Designing a nanobody against Msil_0293

The target is the UPF0102 protein Msil_0293 from Methylocella silvestris.

Target sequence: MRDADDRRAALWQGRMAERAAILALRLKRYAILERGYRIHGGEIDIIARRGDTIAFVEVKARPTMDGALQSITPQKRRRICRAARVWLASHPYAAAMTLRGDAVFVAPWRWPHHVAAAVELDFG

Starting nanobody, numbered sequentially like the target rather than by an antibody scheme: EVQLVESGGGLVQPGRSLTLSCAASGFSVSGSAAGWYRQAPGKQRELVAAIEDDRTRYADSVKGRFTISRDNAKNSIYLQMNSLRPEDTALYYCAASRYNSPETYWGQGTQVTVSS

Computed backbone of the complex, before any changes:
């Protein structure tokens, strides 16, 4: 029971963090193109557009905003890049746009913190 | 009706060059987001090169070897492929979207095979 309760709480927190990140992005005038985009070997929490920029966004839930913000791990970066390549191959209209890897940090009772270019992208 | 027709593929030896052409009809390549994509057997389709206005993007694996260009008078997009390698073997597709539209048009593809 404890493990199931912990797992359900983590899923709930993740869903709330995603919703908070989406709100923060929309307030900055981003259009949300994808939520929970997954392919074999990769995933991106949010894909958003503002003008001629596509942002591939990782959402990181934290218990507080205190302390240093964690870097995206090399493994996570590779999964983001793999998913981004697949998404771009399906959306040629975006292929020559500015492509940026972002993070949004979310903690209870704090405004989401959006960090542009937090993830270095490569396309292969 | 929008139509994209690729040509210029073939069998070539490693280290050689090819030029792919994509002739468009039913819309103008000027101002459009256009590009070249490739799919090798058993792999997912991937971006090779894209052009929109004065912006270009290349896959890291082809930078310095491939060049995308546009000829507005011929309403055509080109891919100059230099220093070809066996891993460039794939079916190459032209794709385009009209200005500010996510609607995408695809060609039928032209095969490039790089082999000794």

All structures and binding effects described here come from computation, not measurement.

The first design combines A59M and S101N, and the pair is predicted to be harmless, with no real gain over the start. In the binder's CDR2, Ala59 grazes target Phe123, and the longer methionine only brushes Phe123 and Gly124. In CDR3, position 101 stays at the fringe of target Tyr93. Elsewhere, binder Ala50 loses its contact with target Ala96. The starting sequence remains the running best.

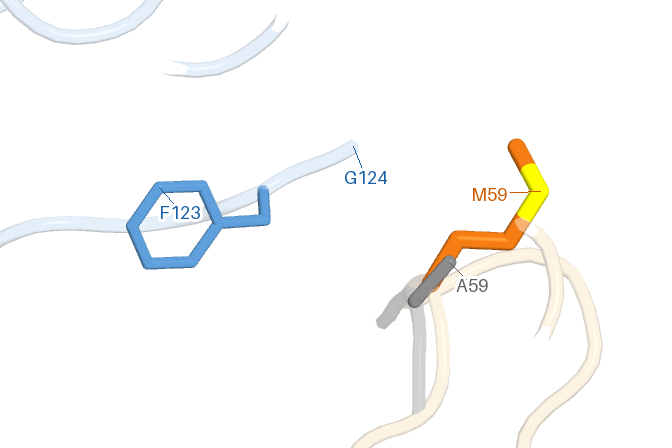
A59M beside target Phe123 and Gly124, with the old side chain in gray, the new one in orange and target residues in blue. Dashes in these pictures mark polar contacts in a single prediction; the description keeps to bonds found in a majority of the models.

S101D, tried alone, is predicted to be very harmful. The binder's serine makes only glancing contact with target Tyr93, yet with aspartate there the nanobody has no reliable placement. The added negative charge may be responsible, but so faint a contact does not explain the size of the loss.

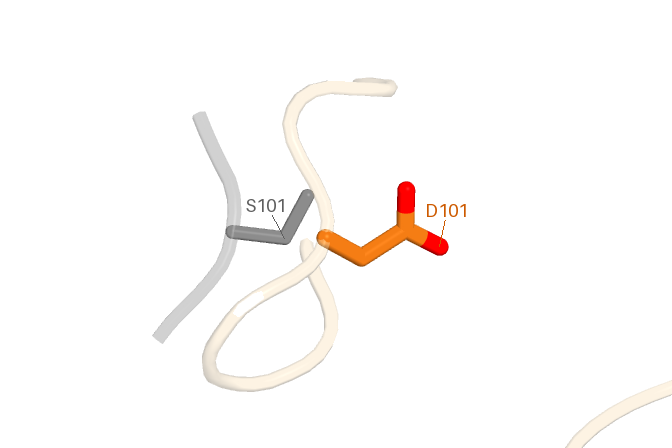
S101D, with the variant overlaid on the earlier design's pose.

The next replacement, S28T in CDR1, is predicted to diminish binding sharply. Binder Ser28 has no consistent contact with the target, and threonine adds just a methyl group, but the modelled complex becomes uncertain. The contacts offer no reason why.

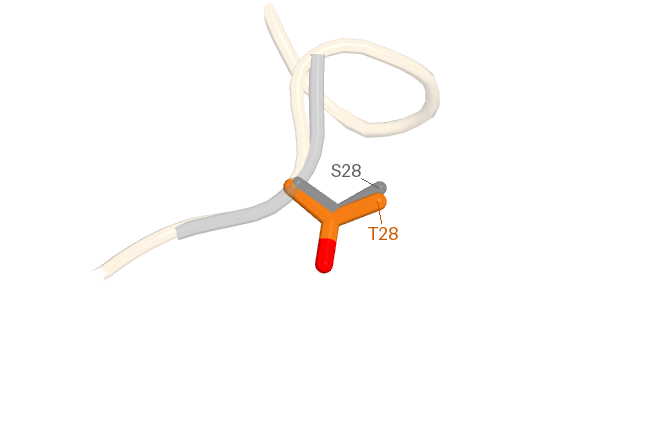
S28T, shown on the earlier design's pose.

Together, A33S in CDR1 and A59R in CDR2 are predicted to boost binding. Binder Ala33 rests against target Tyr93. Serine keeps that contact and adds hydrogen bonds to the backbone of target Pro92 and Tyr93, a good use for a hydroxyl that takes up little room. Binder Arg59 lies against the target's terminal Gly124, where alanine only grazed Phe123.

Two other binder residues gain hydrogen bonds: Asp60, backbone to backbone with target Gly124, and Asn100, with target Arg49. Either replacement could account for the improvement, and both are carried into the new running best.

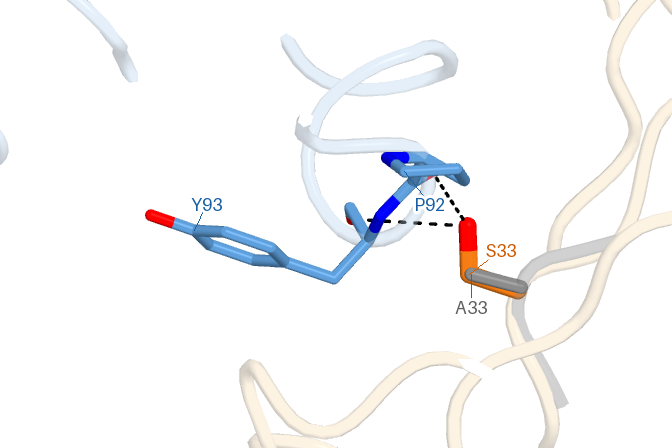
A33S next to target Pro92 and Tyr93.

On this background, A50L in CDR2 is predicted to be strongly harmful. Binder Ala50 sits against target Ala95 and Ala96, and with leucine no convincing complex emerges. Alanines let two protein surfaces approach closely, so the larger side chain probably lacks room.

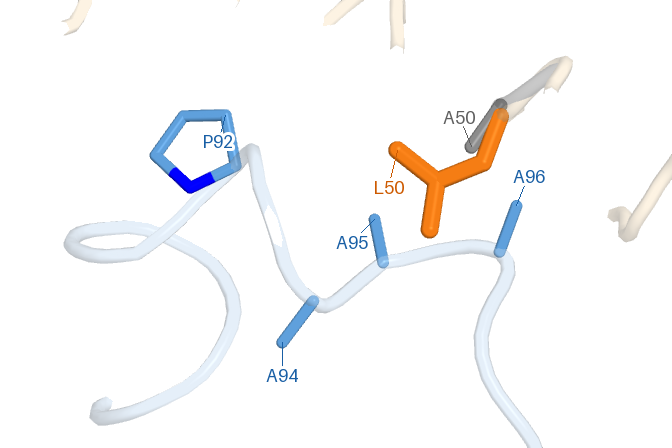
A50L overlaid on the earlier pose, with target Pro92, Ala94, Ala95 and Ala96.

With S101L, predicted binding is essentially unchanged. Leucine skims target Tyr93 just as serine does, so its extra hydrophobic surface appears to go unused. Elsewhere, binder Ser33 loses its hydrogen bond to the Tyr93 backbone, and binder Arg59 comes near another positive charge, target Arg85. The running best keeps Ser101.

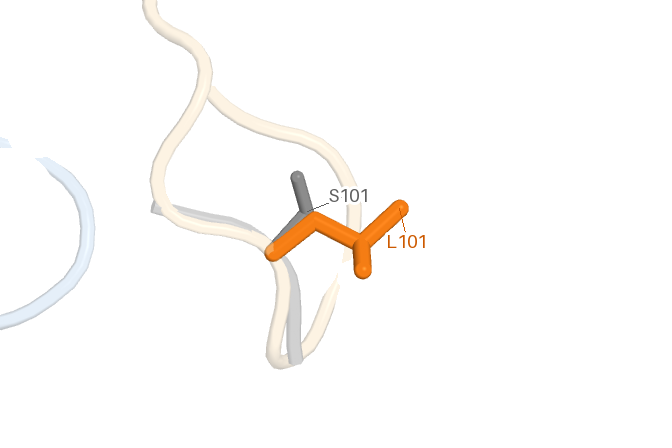
S101L in the binder's CDR3.

The design pairing R55H with R59H, both in CDR2, is predicted to diminish binding greatly. In the running best, binder Arg55 lies against target Asp52 and forms a salt bridge with it, while binder Arg59 meets target Gly124. The variant cannot be placed with confidence. Histidine is shorter than arginine and mostly neutral, so losing the salt bridge is a plausible cause, though the two replacements cannot be separated here.

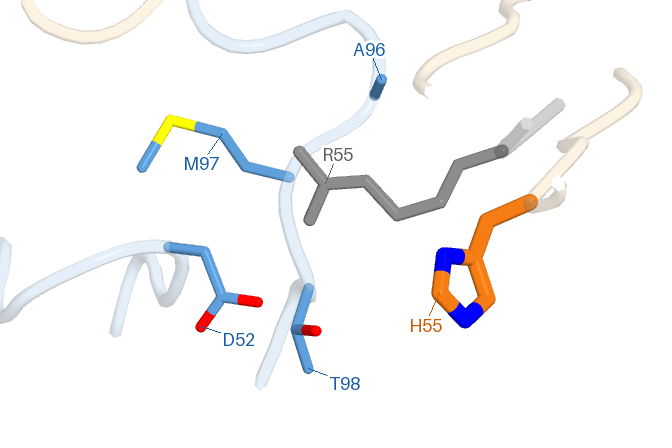
R55H with target Asp52, Ala96, Met97 and Thr98.

In CDR3, T104S is predicted to be helpful. Serine keeps threonine's hydroxyl, drops its methyl group and still rests on target Pro92. The new interaction appears nearby, where binder Ser97 gains a hydrogen bond to the backbone of target Tyr93. A slimmer residue at 104 may let the loop settle more closely against this stretch. This design becomes the running best, carrying A33S, A59R and T104S.

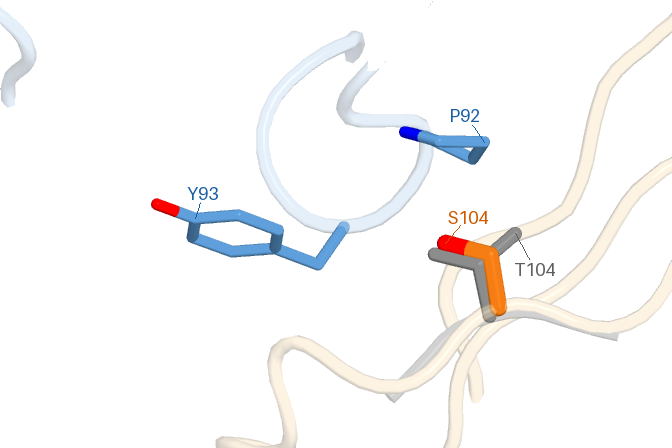
T104S beside target Pro92 and Tyr93.

Next comes A50I, which is predicted to be very harmful. The close fit of binder Ala50 against target Ala95 and Ala96 gives way to an uncertain complex. Isoleucine branches nearer the backbone than leucine does but also fares badly, which suggests that the trouble is bulk more than a particular shape.

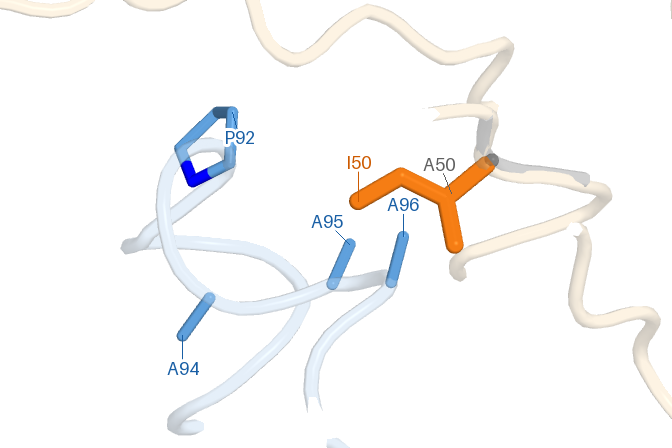
A50I placed on the earlier pose, near target Pro92, Ala94, Ala95 and Ala96.

The replacement S33D is predicted to diminish binding severely. In the current running best, binder Ser33 hydrogen bonds to the backbone of target Pro92 and leans on Tyr93. With aspartate, the nanobody finds no dependable position. A serine hydroxyl can donate a hydrogen bond to a backbone carbonyl, whereas a charged aspartate cannot and is costly to shield from water. Both differences may count here.

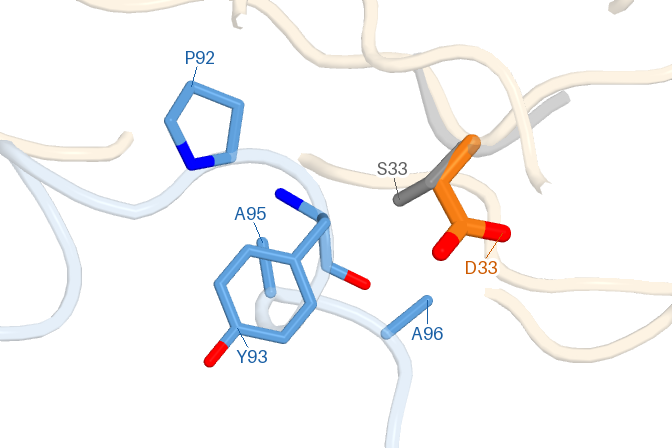
S33D overlaid on the earlier pose, with target Pro92, Tyr93, Ala95 and Ala96.

Back in CDR2, A50Y is predicted to be highly harmful. It puts an aromatic ring where the binder's lone methyl group meets target Ala95 and Ala96, and no credible bound arrangement results. Tyrosine's hydroxyl and flat face apparently cannot make up for its size.

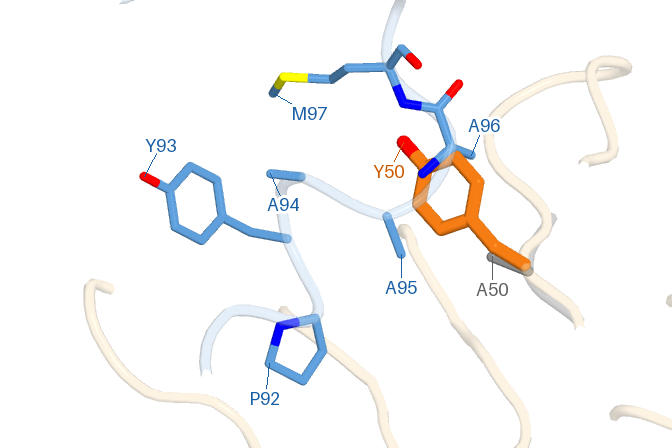
A50Y on the earlier pose, beside the target stretch from Pro92 to Met97.

Combining R57G and R59H is predicted to diminish binding by a wide margin. Binder Arg57, in CDR2, hydrogen bonds to the backbone of target Ala95 and Met97 and lies against Leu99. Glycine has no side chain to do this work, and histidine at 59 changes the residue that meets target Gly124. The variant's placement is unresolved. Losing Arg57 is a tempting explanation, but R59H has now appeared in two poor designs and may share the blame.

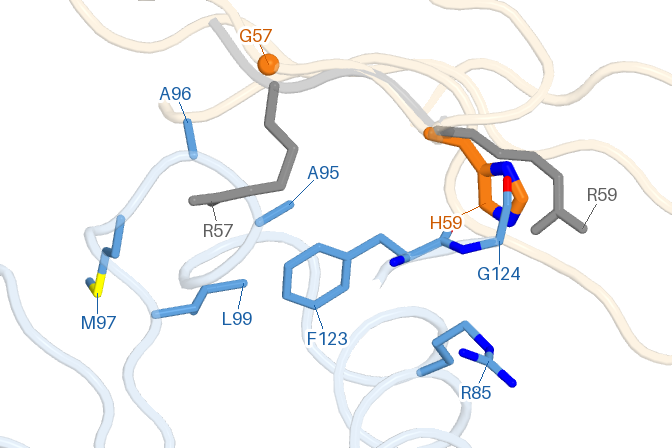
R57G and R59H on the earlier pose, with target residues including Ala95, Met97, Leu99 and Gly124.

Another design makes R57F and S104T, and is predicted to be very harmful, with no trustworthy model of the complex. Phenylalanine could in principle cover target Leu99, but its ring cannot replace arginine's hydrogen bonds to the target backbone. S104T also undoes the earlier gain beside target Pro92. Since threonine was compatible with a well-defined interface before, the change at 57 is the likelier main cause, though it is not isolated.

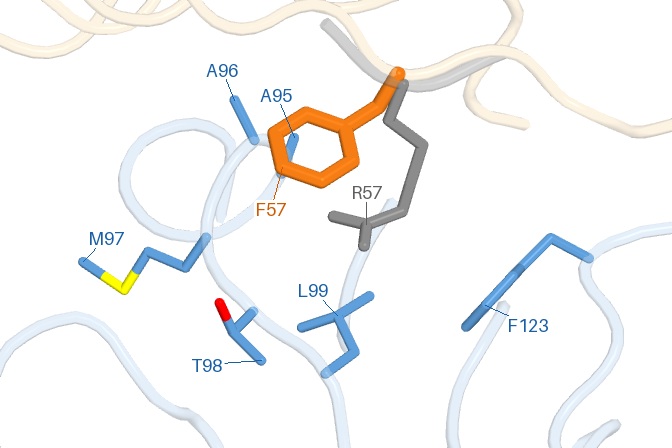
R57F overlaid on the earlier pose, with target Ala95 through Leu99 and Phe123.

Two CDR3 replacements, P102S and S104D, are jointly predicted to diminish binding steeply. Binder Pro102 lies against target Tyr93 and binder Ser104 against target Pro92, whereas the variant has no clear docking position. Serine gives up proline's rigidity and nonpolar ring, and aspartate brings a charge to a nonpolar contact. Either could be the problem.

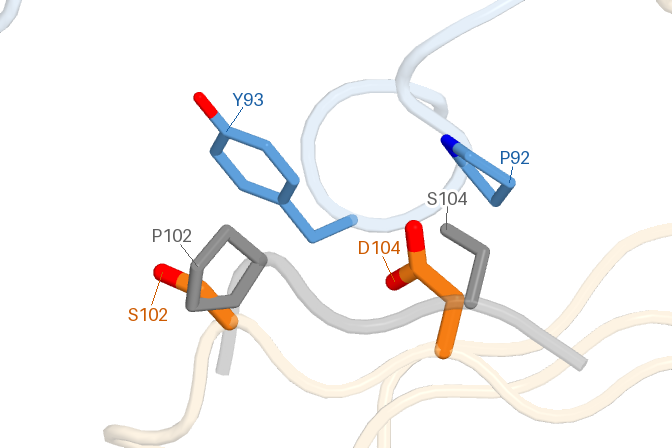
S104D and P102S near target Pro92 and Tyr93.

When A50V is paired with S104M, the result is predicted to be strongly harmful. Both replacements enlarge small binder residues, one facing target Ala95 and Ala96 and the other facing target Pro92, and the bound geometry becomes doubtful. Crowding would fit the other results at both positions, but this pair does not show whether valine alone is too big.

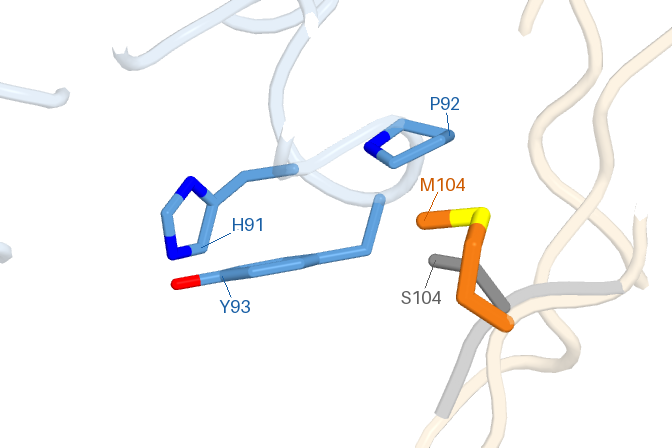
S104M on the earlier pose, with target His91, Pro92 and Tyr93.

On its own, R57E is predicted to diminish binding drastically. The hydrogen bonds from binder Arg57 to the backbone of target Ala95 and Met97 disappear, as does its contact with Leu99. The nanobody is modelled in a different pose, with Glu57 touching target Arg26 and Leu27 and forming a salt bridge with Arg26. That new bridge does not rescue the design. Glutamate reverses the charge and lacks arginine's hydrogen bond donors, so this single replacement suggests that Arg57 anchors the original pose.

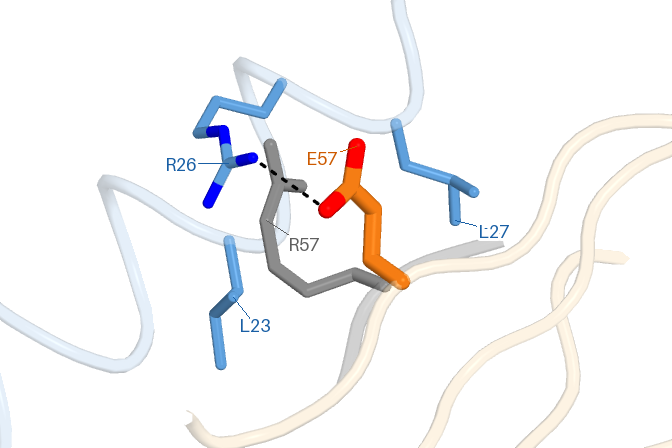
R57E with target Leu23, Arg26 and Leu27, the old binder overlaid on the new pose.

The combination of E52R in CDR2 and P102V in CDR3 is predicted to boost binding. Binder Glu52 only brushes target Tyr93 and Ala96, while arginine forms a salt bridge with the target's Asp52, which happens to share its number. Valine at 102 preserves proline's nonpolar contact with target Tyr93.

The surroundings adjust too. Binder Arg55 keeps its salt bridge to target Asp52 but no longer presses against that residue, and gains a hydrogen bond to the backbone of target Ala96. Binder Asp60 now rests on target Phe123. Against these gains, binder Asn100 loses its hydrogen bond to target Arg49, and binder Arg59 approaches the like-charged target Arg85. Better charge matching is an appealing explanation, but valine may contribute as well. Both replacements are kept.

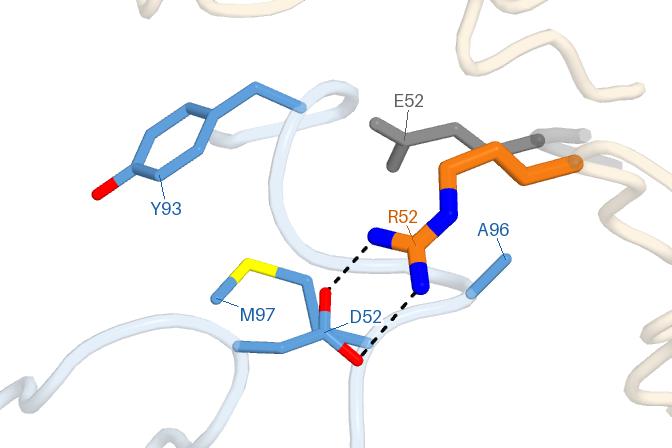
E52R with target Asp52, Tyr93, Ala96 and Met97.

This last design is the best overall. It carries A33S, E52R, A59R, P102V and T104S, has a confidently modelled interface, and is predicted to bind far better than the start.

Final sequence: EVQLVESGGGLVQPGRSLTLSCAASGFSVSGSSAGWYRQAPGKQRELVAAIRDDRTRYRDSVKGRFTISRDNAKNSIYLQMNSLRPEDTALYYCAASRYNSVESYWGQGTQVTVSS

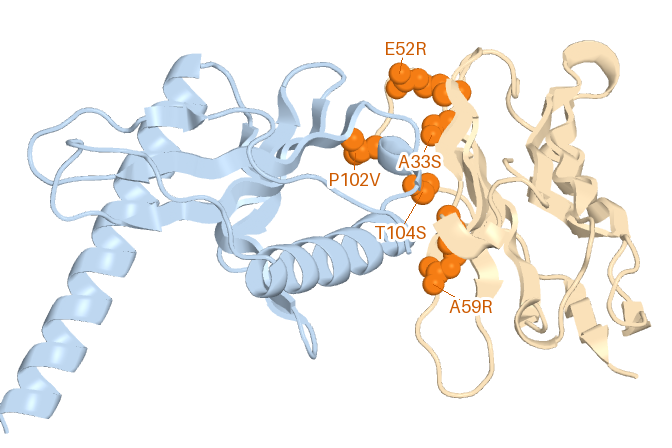
The final complex, with the target in pale blue, the binder in pale orange and side chains that differ from the start as orange spheres.

The predictions favor a binder that fits closely around the target stretch from Pro92 to Leu99 and hydrogen bonds to its backbone. Near target Pro92 and Tyr93, that means small hydroxyl side chains at binder positions 33, 97 and 104, and a compact nonpolar residue such as valine or proline at 102. Binder position 50 is best left as alanine, facing target Ala95 and Ala96. The framework adds contacts that no replacement tests: binder Tyr37 and Trp106 on target Pro92, Leu47 on target Ala95, and Asp60 and Ser61 at the target's C terminus.

In CDR2, the predictions favor arginine, most clearly at 57, where it reaches the target backbone. Arginines at 52 and 55 pair with target Asp52 and one at 59 meets target Gly124, although the evidence for these comes from paired replacements. The changes to avoid are extra bulk at binder position 50, loss of Arg57, and aspartate at 33 or 101, with larger or charged residues at 104 also suspect. Even a position without a steady contact deserves a check, since a replacement as mild as S28T is predicted to be very harmful.